# Reading a nanobody interface on a DUF5131 protein

An aspartate in one of the target's loops is the meeting point of this site: three CDR3 residues of the starting nanobody converge on it, with aromatic side chains close by. The target is a DUF5131 family protein from Acidilobus, possibly just one domain of it. All structures and outcomes here are computational predictions, not measured results.

Target sequence: MALSPDQGRRRPVSPNKSWNPVTGCPHLCTYCWAMKLLEGKLKDSPKYRNGFKPTFHPEELLKARFRPGDTVFVVDMGDLFSDAMPREWVEAVLRRAREFPSTRFMFLTKNPARYSEFLDVLPRNSVLGVTIETNRDDLARSVSRAPPPSRRHEAMSELRWPYKYISVEPLMDFDLEVMVSWAADIRPVSAHVGYDNWNSRLPEPPLWKARELVRRLSAITYVSVGSMREPWYETLLRRRAEGLGSP

Starting nanobody: QVQLVESGGGLVQAGGSLRLSCAASGRIDSSYTFGWFRQAPGKERESVAAIMWKEGLTHYADSVKGRFTISRDNSKNTVYLQMNSLKPEDTAVYYCAAGPLSPNRGFSQYNYWGQGTQVTVSS

Backbone model:
């Protein structure tokens, strides 16, 4: 599928299944729902006894069943392409996925530089995604130990793959022209923009700025929208002003 | 491919209780999370509660913690929302939704939605 800016856009099919043959990652993102889940209530289960430490679950390869037309998000509960994952684990997952040529596989990583190690084993119809919460490396560093967004942009721009995806979720404050330029460089088949869904109190932009990003990205690629709301701190500021009784 | 049908809404006095049901049919996957959302007149739709189908793990909005309980019955492919200590602020159309992803993963978490059921809490 080849798309260009300002020309016919195809709506990508959303995943209808997730598959977690590997879980965990070392990125320590403060907004990571999967980390809190696996270190919390699920830690007592046999599968998740290692918490959010990188873990291989070979039984998930054996019992994988996908039908023609399925779109599968691979490793929802971690980051398969983090440097902490042994090459053998990644290859095993990708080889199993290749056994289902009528299934579309979608991946999302904060370490896209690693995609290039696996181009020969990735399923040909894979969609390779990158998380870019912000273009500001210092903001990203304050909430994550993952590679900085500027390096993610470089890796994705250089990656020779026909189906790329950008996730701007959870959204943090950003420089509009840079984000638009990065999306244009990457040439994704789609992008997603959404505010945090986990009340992580991130350094969020004002709503008008998020809406402008959506408008600008929509000129380049198909854009899906997640949570679009005022940043958490503006709601608090308005309520305090109303509580003081001042118009 | 997945159909969700809500039921159990109605009129109830403040302090009362209701149980909503969401019957799921079609190709339901064990990786799905089911969620309840609500939308009051003039307001944006908001998340109320969610349950991971396979793991049984639950999450709640702060405004309903301690009052609402989400649960599931695997034999009936049904998700429930038990609503106790209802307040007039809980008045809304309640929607069931389902999808395969956790939050913050760059896709809409919920692919399938029901038609909604009205809950009205009188003062």

Numbering runs sequentially along each chain and follows no antibody scheme. All mutations are in the nanobody. Each mutant is built on and compared with the template, the best design up to that point.

1. G106I and N111L alter CDR3. The G106 backbone hydrogen-bonds to target Y165 and E169, and N111 to the backbone of target P15. The mutant ranks far lower, with no reliable binding pose. A branched side chain may crowd position 106, though the lost N111 bond could also matter.

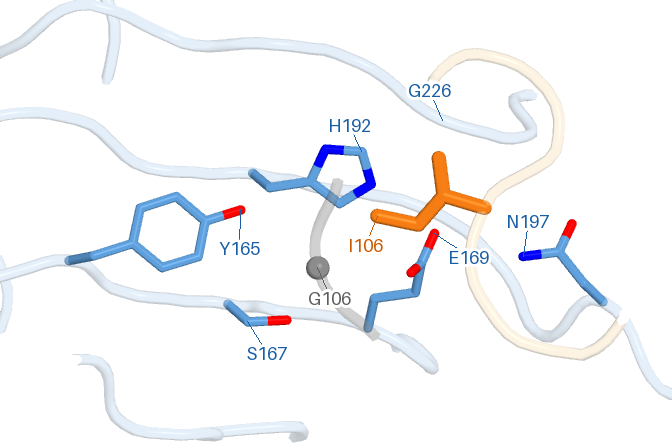
G106I laid onto the earlier pose near target Y165 and E169, with the old side chain gray, the new one orange and target residues blue. Only one of the repeated predictions is pictured each time, with dashes for its possible hydrogen bonds; only those that persist from model to model count as bonds in the text.

2. R27G removes a CDR1 arginine lying against the like-charged target R67, while F107H replaces a ring touching target P15, F73, M106 and Y165. Predicted binding is reduced. Neither new residue keeps a steady contact, and the pose shifts. Histidine is probably too polar for this greasy patch.

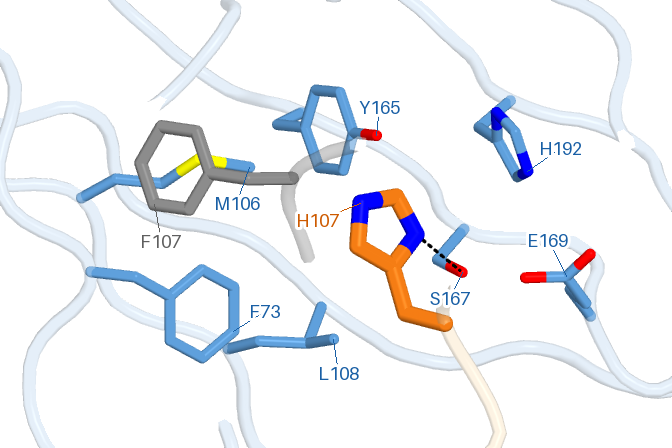
F107H near target F73, M106 and Y165, with the old binder laid onto the new pose.

3. Next come H59L and P100Y. In CDR2, H59 rests on target W33; P100 lies along target P15, N16 and K17 and bonds to S18 through its backbone. The calculation favors the pair, which becomes the template. In a shifted pose, L59 touches target W33 and W198, while Y100 meets P15 and F73 and hydrogen-bonds to D76, the central aspartate. Better coverage of the aromatics plausibly helps, through either mutation or both.

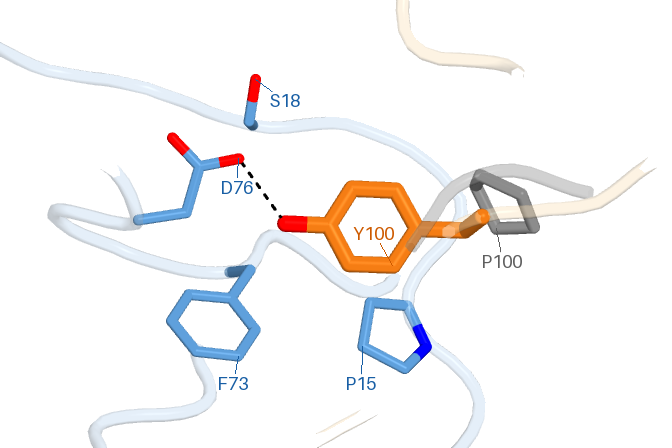
P100Y among target P15, S18, F73 and D76, with the old binder laid onto the new pose.

4. S31A takes away a hydroxyl bonded to target S18, and G106Y adds a ring where the backbone now bonds to target Y165 and S167. The mutant is strongly disfavored by the calculation and finds no dependable pose. Either the missing hydroxyl or the rigid bulk could be responsible.

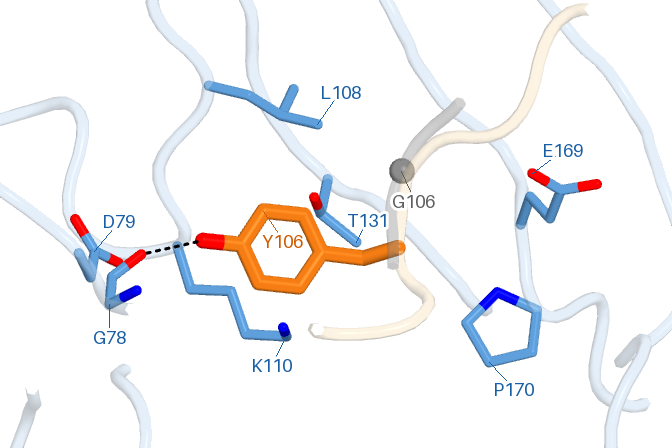
G106Y near target L108, K110 and E169.

5. N104D is paired with F107I. N104 touches target F73 and D76 and bonds to the backbone of V75, D76 and G78; F107 now sits against target S14, P15 and H192. Affinity is expected to fall. D104 turns to a salt bridge with target K110, while I107 finds several hydrophobic neighbors. Aspartate lacks the amide's hydrogen-bond donor, which may explain its departure from the target backbone.

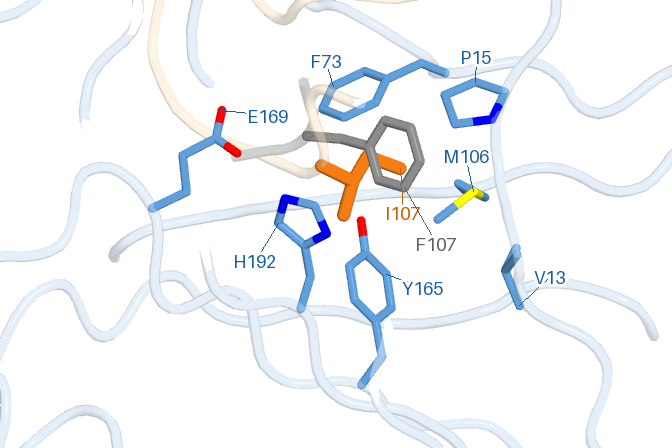
F107I among target P15, F73, M106, Y165 and H192.

6. S108K changes a serine that hydrogen-bonds to target E169, H192 and N197. This single mutation is predicted to destabilize the complex severely, leaving no trustworthy pose. Despite the nearby glutamate, lysine is probably too long for such a close-knit network.

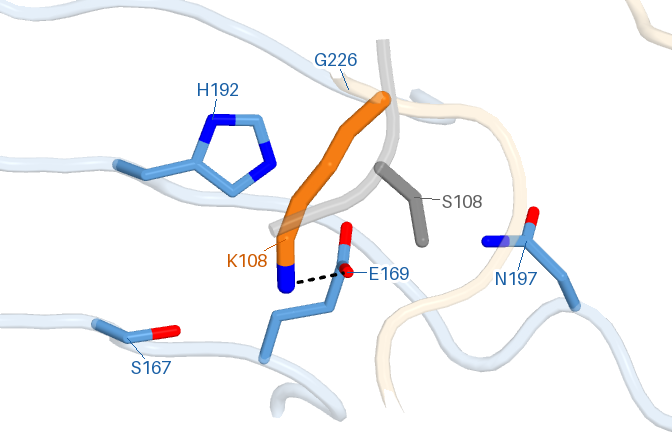
S108K near target E169, H192 and N197.

7. S102D and N104G change a serine touching target F73 and the asparagine bonded to the target's V75 to G78 stretch. The mutant ranks much lower, and its placement is uncertain. Likely causes are a new negative charge near target D76 and the loss of the anchoring amide.

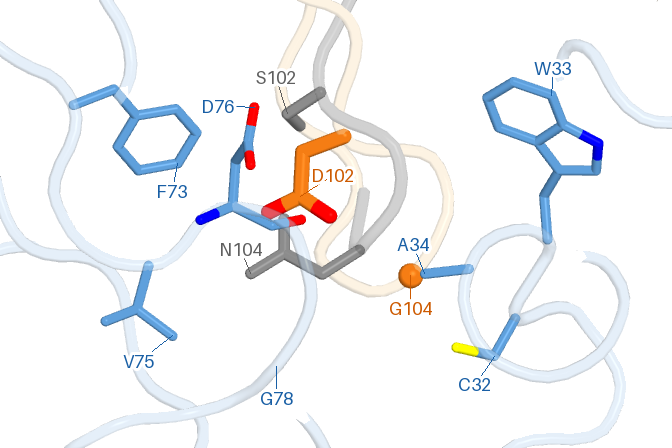
N104G and S102D near target F73, V75, D76 and G78.

8. S31Y and Y100W enlarge two residues: S31 bonds to target S18, and Y100 touches target P15 and F73 and bonds to D76. Predicted binding drops sharply. Y31 merely leans on target S18, and W100 spreads over P15 through S18 and F73. The extra surface apparently cannot replace the hydrogen bonds lost at both positions.

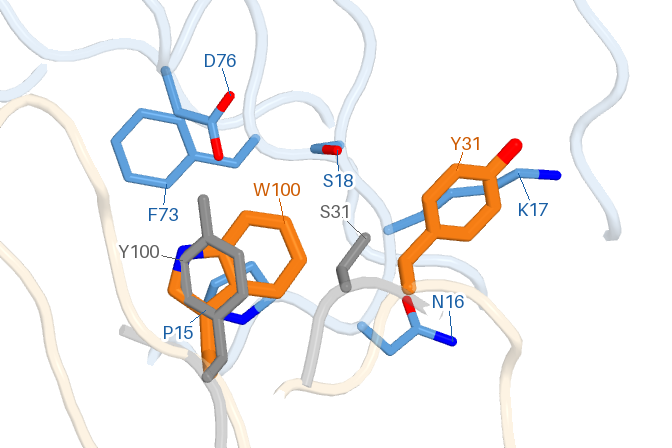
Y100W and S31Y beside target P15, S18, F73 and D76.

9. L59H restores histidine where leucine touches target W33 and W198, and F107L replaces the ring against target S14, P15 and H192. The calculation disfavors the combination. H59 keeps only target W198, while L107 contacts P15, F73, M106 and H192. Poorer tryptophan coverage or the missing ring could account for the decline.

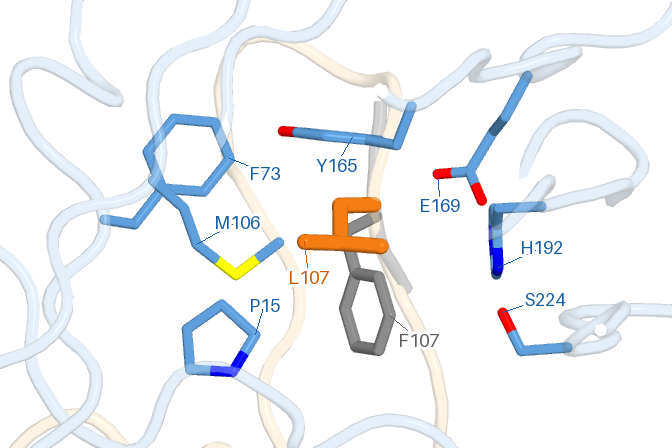
F107L among target P15, F73, M106 and H192.

10. D29E lengthens a CDR1 acid paired with target K17, and L59F puts a ring against target W33 and W198. Predicted binding improves, and both mutations enter the template. E29 keeps its salt bridge and adds a hydrogen bond to target N16, despite nearing the like-charged D70. F59 retains both tryptophans. Longer reach, aromatic packing or both may supply the gain.

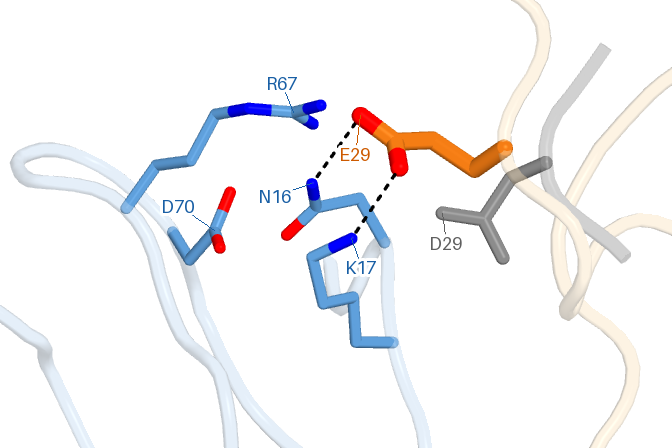
D29E near target N16, K17, R67 and D70.

11. F59V and F107L remove two rings, one against target W33 and W198, the other against target S14, P15 and H192. The mutant ranks lower. V59 loses target W33, and L107 settles much as in mutant 9. Smaller side chains seem to fill these surfaces less well, although their effects cannot be separated.

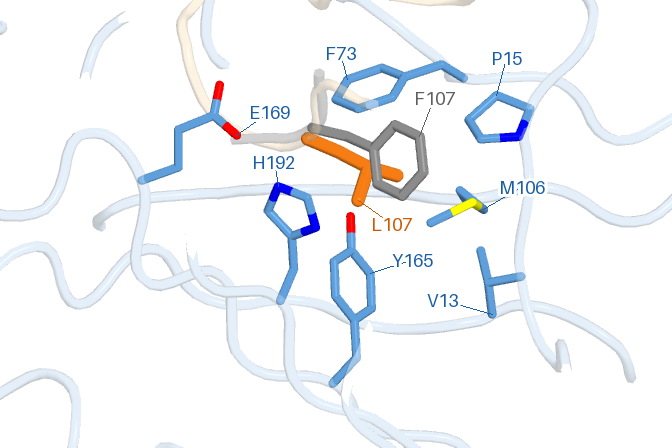
F107L near target P15, F73, Y165 and H192.

12. L101R accompanies N104D. L101 lies against target W198, and N104 holds the target backbone around D76. A large loss of affinity is expected. The pose moves, with R101 bridging to target D76 and D104 again pairing with K110. The new salt bridges appear to be poor substitutes for the original contacts.

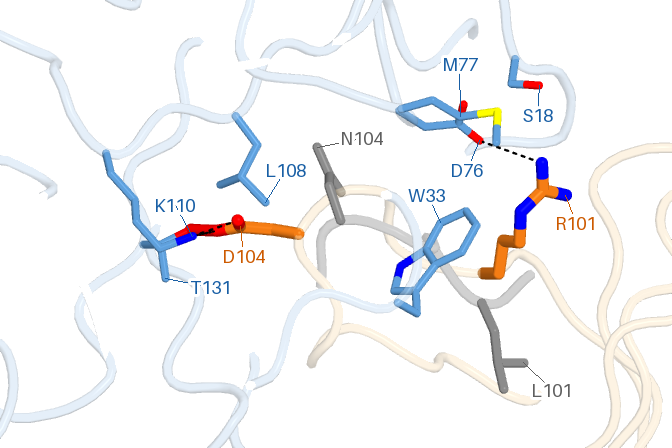
N104D and L101R near target W33, D76, K110 and T131.

13. R105N shortens an arginine that touches target Y31, P170 and W198 and forms salt bridges with E169 and D196. The mutation is predicted to stabilize the complex and is carried forward. N105 keeps target Y31 and bonds to the backbone of W33. Elsewhere, nanobody E29, K43 and E44 gain salt bridges to target R67, E242 and R211, respectively. Perhaps the smaller residue lets the whole nanobody seat better; local contacts alone do not explain the gain.

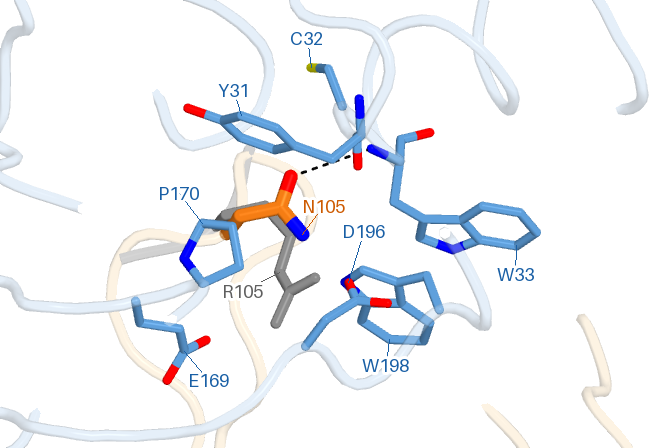
R105N among target Y31, W33, E169 and D196.

14. Y100W and S102A remove two hydroxyls. Y100 touches target P15, S18 and F73 and bonds to D76, while S102 touches F73. The calculation ranks this mutant lower. W100 keeps those neighbors without the hydrogen bond, and A102 only grazes the target. Nanobody S31 also loses its bond to the target S18 backbone, suggesting that the indole may disturb CDR1.

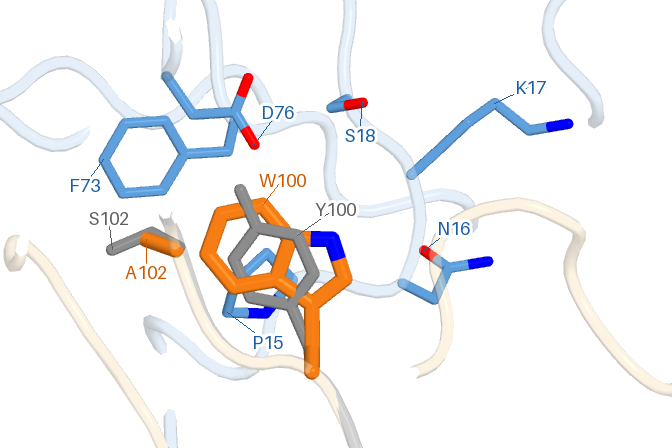
Y100W and S102A near target P15, S18, F73 and D76.

15. Y100F removes the hydroxyl bonded to target D76, and G106K adds a side chain where the backbone bonds to target Y165 and S167. Predicted binding is essentially unchanged, so the template stays. F100 keeps its neighbors, while K106 reaches target D79 and L108, close to the like-charged K110. A flexible chain apparently fits at 106, and the hydroxyl at 100 is either dispensable or compensated for.

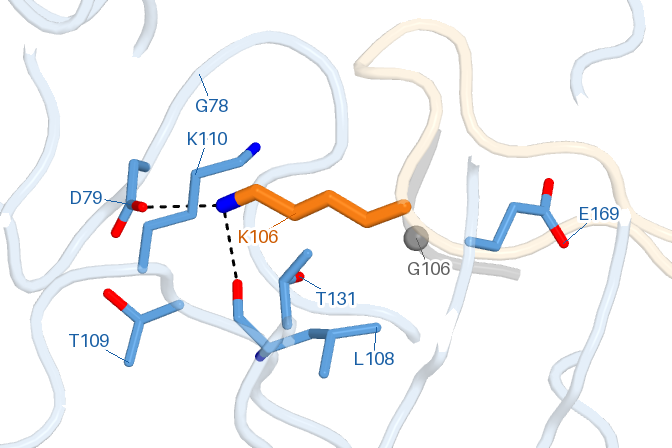
G106K near target D79, L108 and K110.

16. S102R and F107R replace the serine on target F73 and the ring on target S14, P15 and H192. The pair is heavily disfavored by the calculation. R102 trades target F73 for W33 and a salt bridge with D76, and R107 loses H192. Long charged chains probably suit these positions poorly.

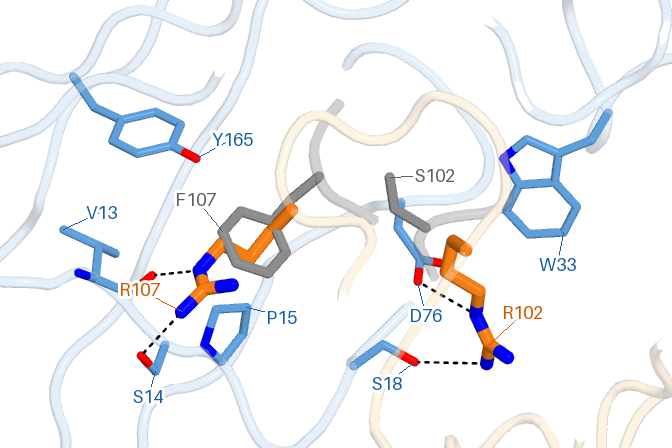
F107R and S102R near target S14, P15, W33 and D76.

The best design overall is mutant 13, carrying D29E, H59F, P100Y and R105N. It ranks far above the start, and its modelled interface is confident.

Final nanobody: QVQLVESGGGLVQAGGSLRLSCAASGRIESSYTFGWFRQAPGKERESVAAIMWKEGLTFYADSVKGRFTISRDNSKNTVYLQMNSLKPEDTAVYYCAAGYLSPNNGFSQYNYWGQGTQVTVSS

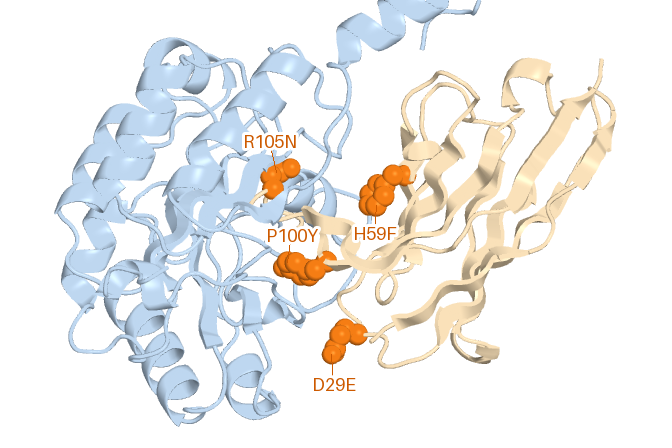
The final complex, with the target pale blue, the nanobody pale orange and side chains that differ from the start as orange spheres.

What does this target want? The predictions favor a CDR3 that combines aromatic packing with small, neutral hydrogen-bonding residues. That means tyrosine, or possibly phenylalanine, at 100 against target P15 and F73, and phenylalanine at 107 by target P15 and H192. Serine at 102, asparagine at 104 and 105, and serine at 108 suit the polar network around target D76, W33 and E169. Beyond CDR3, the predictions favor a large hydrophobic residue at 59 against target W198, glutamate at 29 by target K17 and R67, and serine at 31 by target S18.

They argue against lysine at 108, charges at 101, 102 or 104, tryptophan at 100, isoleucine or tyrosine at 106, and any of the replacements tried for F107. Only S108K and R105N were tried alone, so the other preferences rest on paired mutations. Extra salt bridges within CDR3 are no guarantee of better predicted binding.